Target, OLC1v1026614C1 from Oldenlandia corymbosa var. corymbosa: MSAQLKKISSSVEVKADGNVFHEIGRDGLYRLPTICPRYVEGVVLHEGEWGKVGYVIIVTYNLDGRKIVMKNKVEAIDDAKRSSRYRAMDGELLAMYKTFAITYQVDTDGEGGKSLVTWTIEYEKINESIPDPNAMMELCINATRNFESYQLNMN

Starting minibinder: SYEGLSPEERIEAGLAEFRKLYSLFEKNPANRANPELQMRSVRAVFEVYGFSDATIDEFERIAKAE

In silico complex, binder last:
């Protein structure tokens, strides 16, 4: 019972509007199966209302070629920082992690055409044999690049 | 989770969850723009839970009839 809270973080620069990224991450997550179908196959509202802090979604991820379902609470939204935090409430990853939360933050350069998206995963492993969640981090990064491609193709 | 439920209990619990998700789907204006995409999202959940396509089709039929 000596689980430690751990944290991994990674950033990706995209030629895309960071305000639009935040709009999607805040209250447009249902669009992810269109934007990044290879990585997110479904997002369904389970409780609350899109964009209102505390709302709960069910997400179907394609993680390392395997489909998993997670129930995530959008427990924090910070519009000033263009940030949202998704906390796992139920689902397959909780067989490996006692706690699991994903946060993005988007920084813009003021020109509107370039953004830095930073993903952070905070987690506690059930035991020492559980790997760090690098596959989920990679999914976040790849989904962000799909967003860039999607937005570029819209204009 | 549906682990540990009898086949009948599993169907009953699955339908109840499907009805809940479908009700939220219908009420949400965001889903009106892409209703087929959003229904695929609901179905994807039950596919991962291990329900057959035939069972999910029946869930959808029942939910739509209401």
């Amino acid at each position: 019972m000596s689980a430690q809270l751990k944290k991994i973080s990674s950033s990706v620069e995209v030629k895309a509007d960071g305000n639009v990224f935040h709009e999607i991450g805040r209250d447009g997550l249902y669009r992810l199966p269109t934007i990044c179908p290879r990585y997110v196959e479904g997002v369904v509202l389970h409780e609350g209302e899109w964009g209102k802090v505390g709302y709960v979604i069910i997400v179907t991820y394609n993680l390392d070629g395997r489909k998993i379902v997670m129930k995530n609470k959008v427990e924090a939204i910070d519009d000033a920082k263009r940030s949202s935090r998704y906390r796992a409430m139920d689902g397959e990853l909780l067989a490996m992690y006692k706690t699991f939360a994903i946060t993005y933050q988007v920084d813009t350069d003021g020109e509107g055409g370039k953004s830095l998206v930073t993903w952070t995963i905070e987690y506690e492993k059930i035991n020492e044999s559980i790997p760090d969640p690098n596959a989920m981090m990679e999914l976040c990064i790849n989904a962000t690049r799909n967003f860039e491609s999607y937005q570029l193709n819209m204009n | 989770s549906y682990e540990g439920l009898s086949p009948e209990e599993r169907i009953e619990a699955g339908l109840a969850e499907f009805r809940k998700l479908y009700s939220l789907f219908e009420k949400n204006p965001a889903n009106r723009a892409n209703p087929e995409l959003q229904m695929r999202s609901v179905r994807a959940v039950f596919e991962v839970y291990g329900f057959s396509d035939a069972t999910i089709d029946e869930f959808e039929r029942i939910a739509k009839a209401e």

Every structure and binding outcome described here is computed, not measured.

Problem: Binder Tyr49, in helix 3, rests against target Val69. What does p.Tyr49Met do?

Solution: Predicted binding is essentially unchanged, and the starting design remains the current lead. Met49 finds no stable partner, suggesting that the tyrosine's contact contributes little.

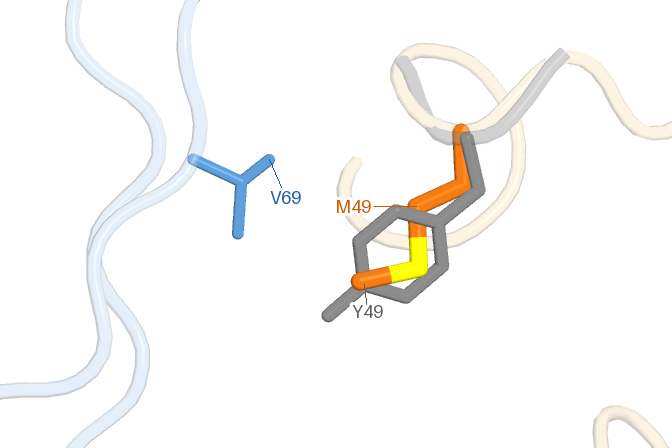
p.Tyr49Met beside target Val69, with the old side chain gray, the new one orange and target residues blue. Each close-up shows one of several predicted models, with close polar atoms joined by dashes; the text goes by what most predictions agree on, which may be fewer bonds.

Problem: Binder Leu24, in helix 1, leans on His46 in a target strand. How does the polar edit p.Leu24Asn fare?

Solution: It is predicted to boost binding greatly and becomes the current lead. Asn24 touches target Leu45 and hydrogen-bonds to the backbone of Leu45 and His46. An amide can both donate and accept hydrogen bonds, which probably suits this stretch of backbone. Binder Lys20 also gains a salt bridge to target Glu47, although binder Glu17 and Ser41 lose hydrogen bonds.

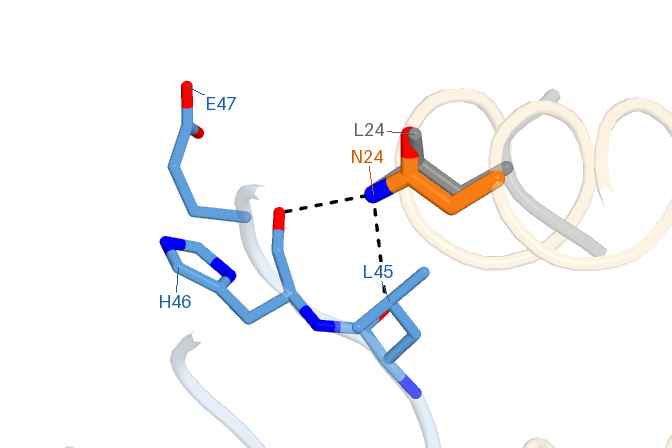
p.Leu24Asn with target Leu45, His46 and Glu47.

Problem: Binder Asn24 now bonds to the target backbone. What follows from p.Asn24Val?

Solution: The variant ranks worse. Valine touches target Leu45 and His46, but its side chain cannot hydrogen-bond, a likely cause. Binder Lys20 also loses its salt bridge.

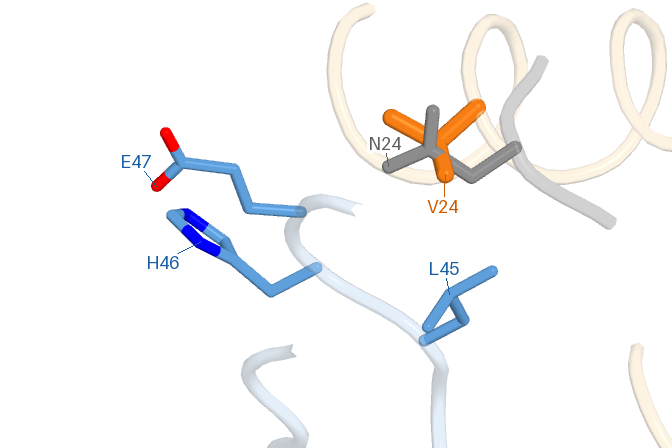
p.Asn24Val with target Leu45, His46 and Glu47.

Problem: Besides Asn24's backbone bonds, the binder has a hydrogen bond from Asn31, in helix 2, to target Trp50. What about p.Asn24Gly + p.Asn31Trp?

Solution: The pair is predicted to weaken binding sharply. Neither new residue keeps a steady contact, and the Lys20 salt bridge disappears. Binder residues 28 to 30 pick up Trp50, apparently without compensating. Either edit could be responsible.

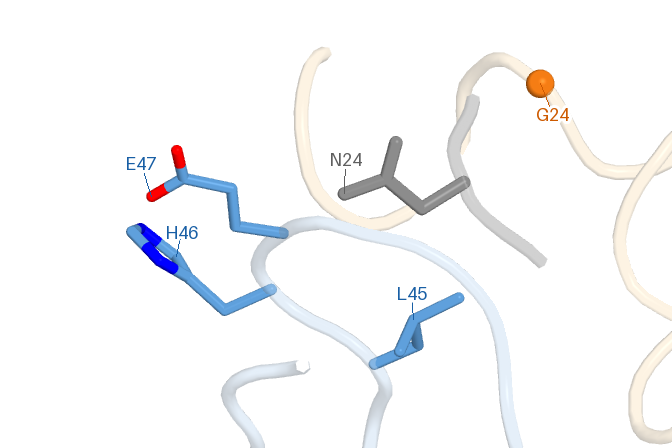
p.Asn24Gly with target Leu45, His46 and Glu47.

Problem: Binder Leu21, in helix 1, covers target Val44, His46 and Ile58, while Val48, in helix 3, meets target Lys67, Ile68 and Val69. What happens with p.Leu21Glu + p.Val48Glu?

Solution: This variant ranks far worse, and its position on the target cannot be modelled reliably. Placing two charges against largely nonpolar patches is probably costly, though their effects cannot be separated.

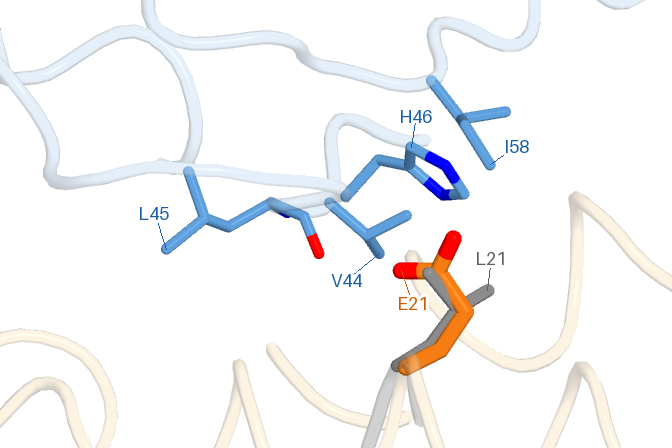
p.Leu21Glu laid onto the earlier design's pose, with target Val44, Leu45, His46 and Ile58.

Problem: Binder Asn24 reaches the backbone of target Leu45 and His46, near acidic Glu47. How does p.Asn24Arg compare?

Solution: It is predicted to diminish binding greatly. Arginine lies along all three target residues but forms neither the backbone bonds nor a salt bridge. Extra reach seems a poor substitute for the short amide's fit.

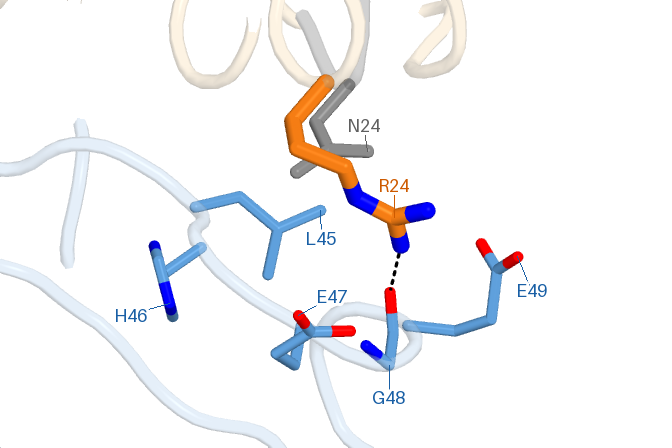
p.Asn24Arg with target Leu45, His46, Glu47, Gly48 and Glu49.

Problem: In helix 1, binder Lys20 touches target His46 and pairs with Glu47, while Leu21 covers target Val44, His46 and Ile58. What comes of p.Lys20Asn + p.Leu21Phe?

Solution: The combination ranks far worse. Phe21 keeps the same partners, but Asn20 only grazes His46 and cannot form the salt bridge. Lost charge pairing, the ring's bulk or both may be responsible.

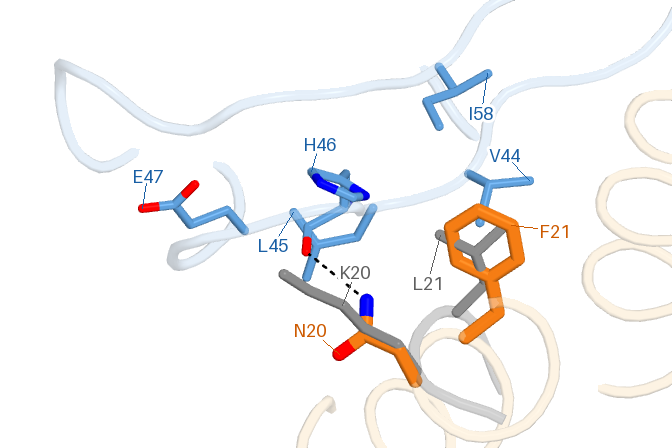
p.Lys20Asn + p.Leu21Phe with target Val44, Leu45, His46, Glu47 and Ile58.

Problem: Binder Asn24 offers an amide to the backbone of target Leu45 and His46. What does a hydroxyl do, in p.Asn24Thr?

Solution: The edit is predicted to weaken binding. Thr24 touches both residues but hydrogen-bonds only to the His46 backbone, so it seems to do just part of the amide's job.

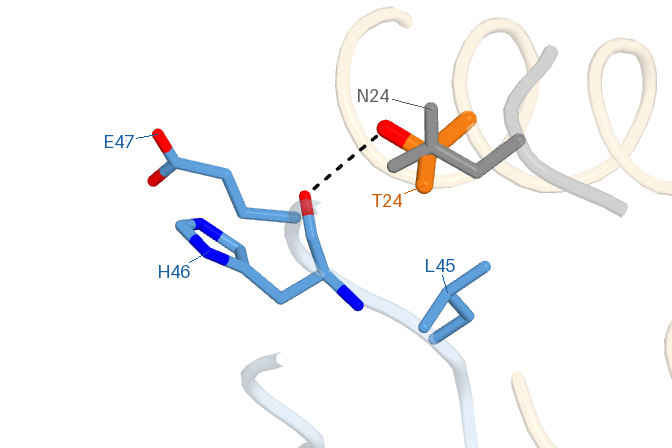
p.Asn24Thr with target Leu45, His46 and Glu47.

Problem: Alanine favors helices more than asparagine does. With binder Asn24 bonded to target Leu45 and His46, where does p.Asn24Ala rank?

Solution: It ranks far worse. Ala24 keeps only the contact with Leu45. Any gain in helix stability is probably outweighed by the missing hydrogen bonds and smaller contact surface.

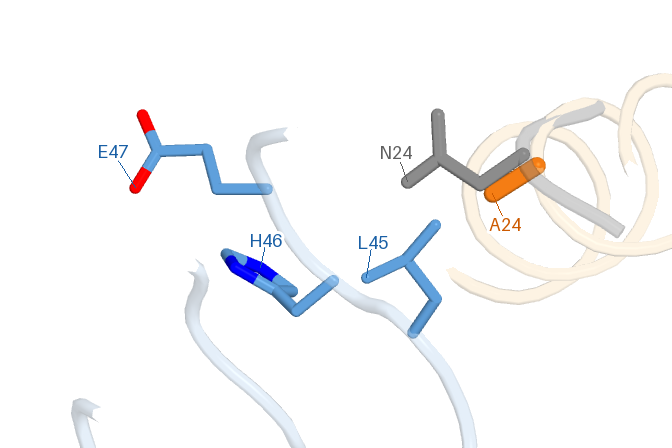
p.Asn24Ala with target Leu45, His46 and Glu47.

Problem: Binder Leu21 sits on target Val44, His46 and Ile58. What is the effect of p.Leu21Lys?

Solution: It is predicted to diminish binding severely, and no dependable bound arrangement emerges. This single edit shows that position 21 matters, probably because the largely hydrophobic patch cannot accommodate a charge.

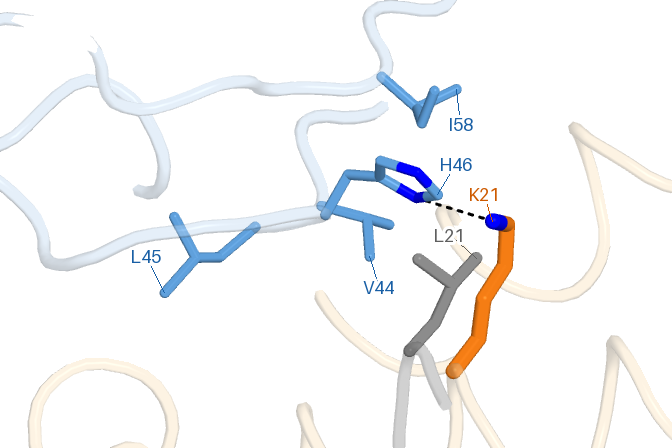
p.Leu21Lys with target Val44, Leu45, His46 and Ile58.

Problem: In helix 3, binder Val45 touches target Ile58, and Val48 touches target Lys67, Ile68 and Val69. How do the larger residues of p.Val45Tyr + p.Val48Leu fare?

Solution: The variant ranks worse. The binder shifts, with Tyr45 contacting target Ile58, Val69 and Lys71 and hydrogen-bonding to the lysine, while Leu48 moves to target Glu92. The combined bulk may push helix 3 out of place, despite the new contacts.

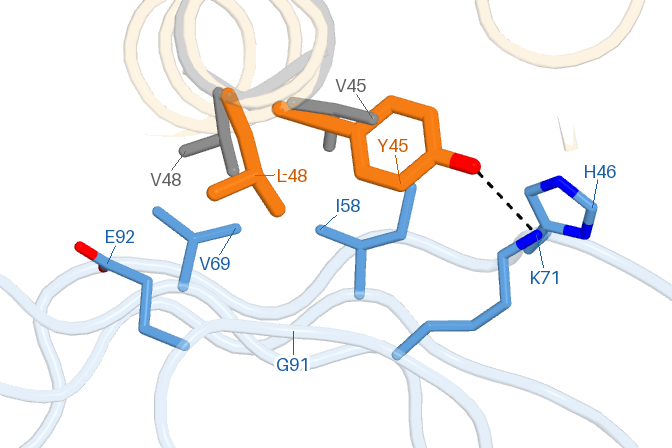
p.Val45Tyr + p.Val48Leu, with the old binder laid onto the new pose, beside target His46, Ile58, Val69, Lys71, Gly91 and Glu92.

Problem: Aspartate has nearly the shape of binder Asn24, which bonds to target Leu45 and His46. What does p.Asn24Asp bring?

Solution: It is predicted to weaken binding greatly. Asp24 merely brushes those residues, and the Lys20 salt bridge is lost. A carboxylate cannot donate hydrogen bonds and may be repelled by target Glu47.

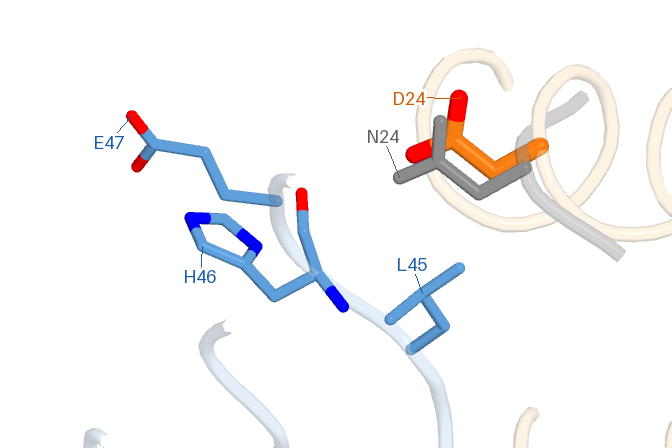
p.Asn24Asp with target Leu45, His46 and Glu47.

Problem: Binder Val45 contacts target Ile58 from within helix 3. What happens with p.Val45Pro?

Solution: The edit is predicted to strengthen binding, and this variant becomes the current lead. Pro45 reaches both target Ile58 and Val69, and binder Ser41 regains its hydrogen bond to the backbone of target Val43, though a few nonpolar contacts lapse. Proline often disrupts helices, but here its compact ring may seat the helix more snugly.

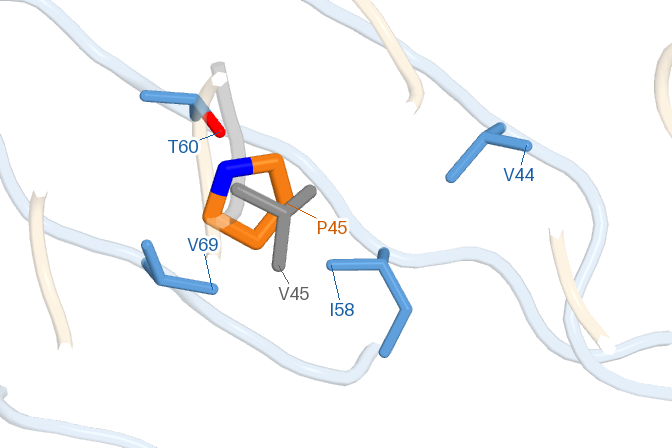
p.Val45Pro with target Val44, Ile58, Thr60 and Val69.

Problem: Binder Ser41, in helix 3, lies against target Gly42 and Val43 and bonds to the latter's backbone. How does p.Ser41Asp do?

Solution: It ranks far worse. Asp41 retains only Gly42 and loses the hydrogen bond. This close approach probably leaves little room for a larger side chain, especially an acid near target Glu41.

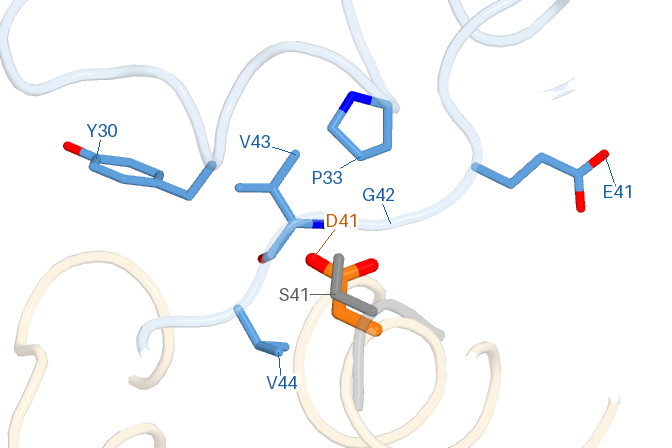
p.Ser41Asp with target Tyr30, Pro33, Glu41, Gly42, Val43 and Val44.

Problem: Binder Glu17, in helix 1, only skims target His46, and Gln38, in helix 3, skims target Tyr30 and Thr34. What results from p.Glu17Asp + p.Gln38Phe?

Solution: Together they are predicted to boost binding, and both join the current lead. Asp17 has no steady partner, while Phe38 settles on target Val44. Binder Lys27 gains target Leu45 and a hydrogen bond to the Gly48 backbone, and binder Asn28 meets target Trp50. Added hydrophobic cover is a plausible reason, but neither edit is tested alone.

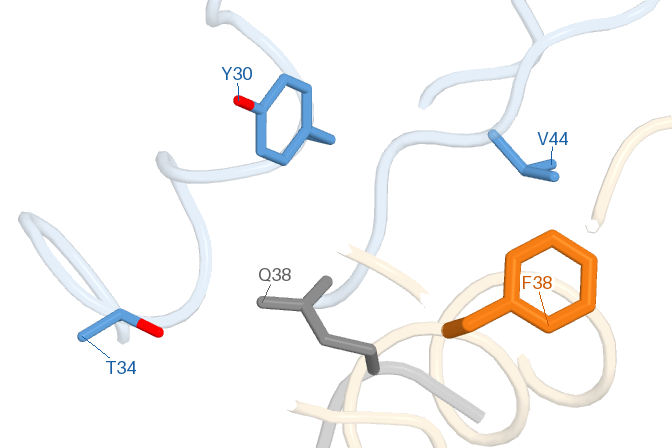
p.Gln38Phe with target Tyr30, Thr34 and Val44.

Problem: Binder Leu21 covers target Val44, His46 and Ile58, and Ser41 bonds to the backbone of target Val43. How does the conservative pair p.Leu21Ile + p.Ser41Thr rank?

Solution: It ranks far worse. Ile21 keeps its partners, but Thr41 touches only target Gly42 and lacks the hydrogen bond. Binder contacts with target Tyr30, Pro33 and Trp50 also drop away. Both new side chains branch close to the backbone, and either may spoil the fit.

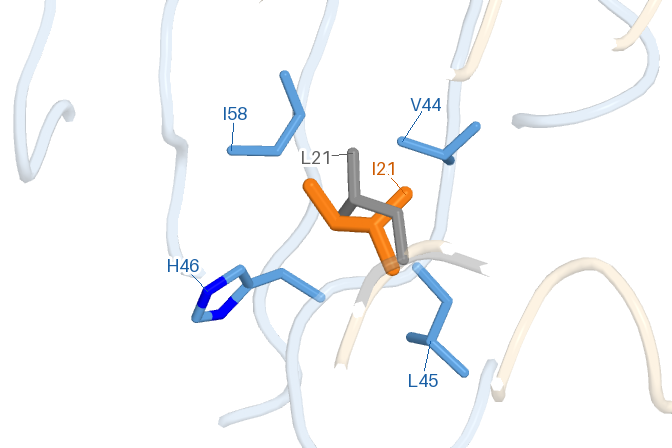
p.Leu21Ile with target Val44, Leu45, His46 and Ile58.

The best design overall carries p.Glu17Asp + p.Leu24Asn + p.Gln38Phe + p.Val45Pro. It ranks far better than the start, and its interface is predicted with confidence.

Final sequence: SYEGLSPEERIEAGLADFRKLYSNFEKNPANRANPELFMRSVRAPFEVYGFSDATIDEFERIAKAE

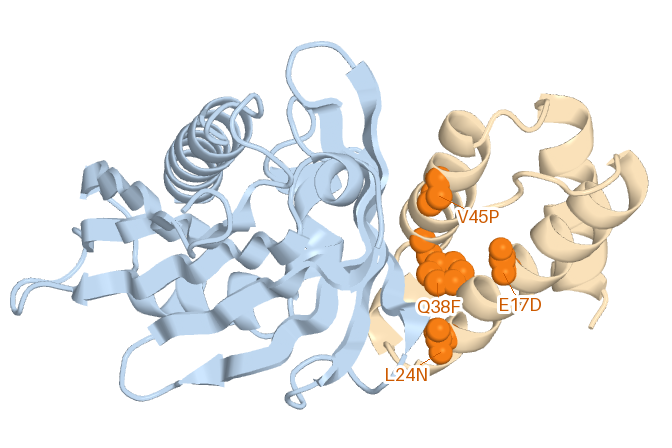
The final complex, with the target pale blue, the binder pale orange and side chains that differ from the start as orange spheres.

The predictions favor a binder that hydrogen-bonds to the target backbone from Val43 to His46 and covers the neighboring hydrophobic surface. Binder position 24 prefers asparagine's neutral amide to every alternative tried, and position 41 does best with a small serine. Leu21 suits the patch formed by target Val44, His46 and Ile58, while compact Pro45 and Val48 cover target Ile58, Lys67 and Val69. Lys20, paired with target Glu47, and Phe38, on target Val44, appear useful, although neither is tested in isolation. Position 49 tolerates methionine.

The predictions argue against charge at binder positions 21, 24 and 41, against shrinking position 24, and against enlarging positions 45 and 48 together. Even the modest paired change to Ile21 and Thr41 is best avoided.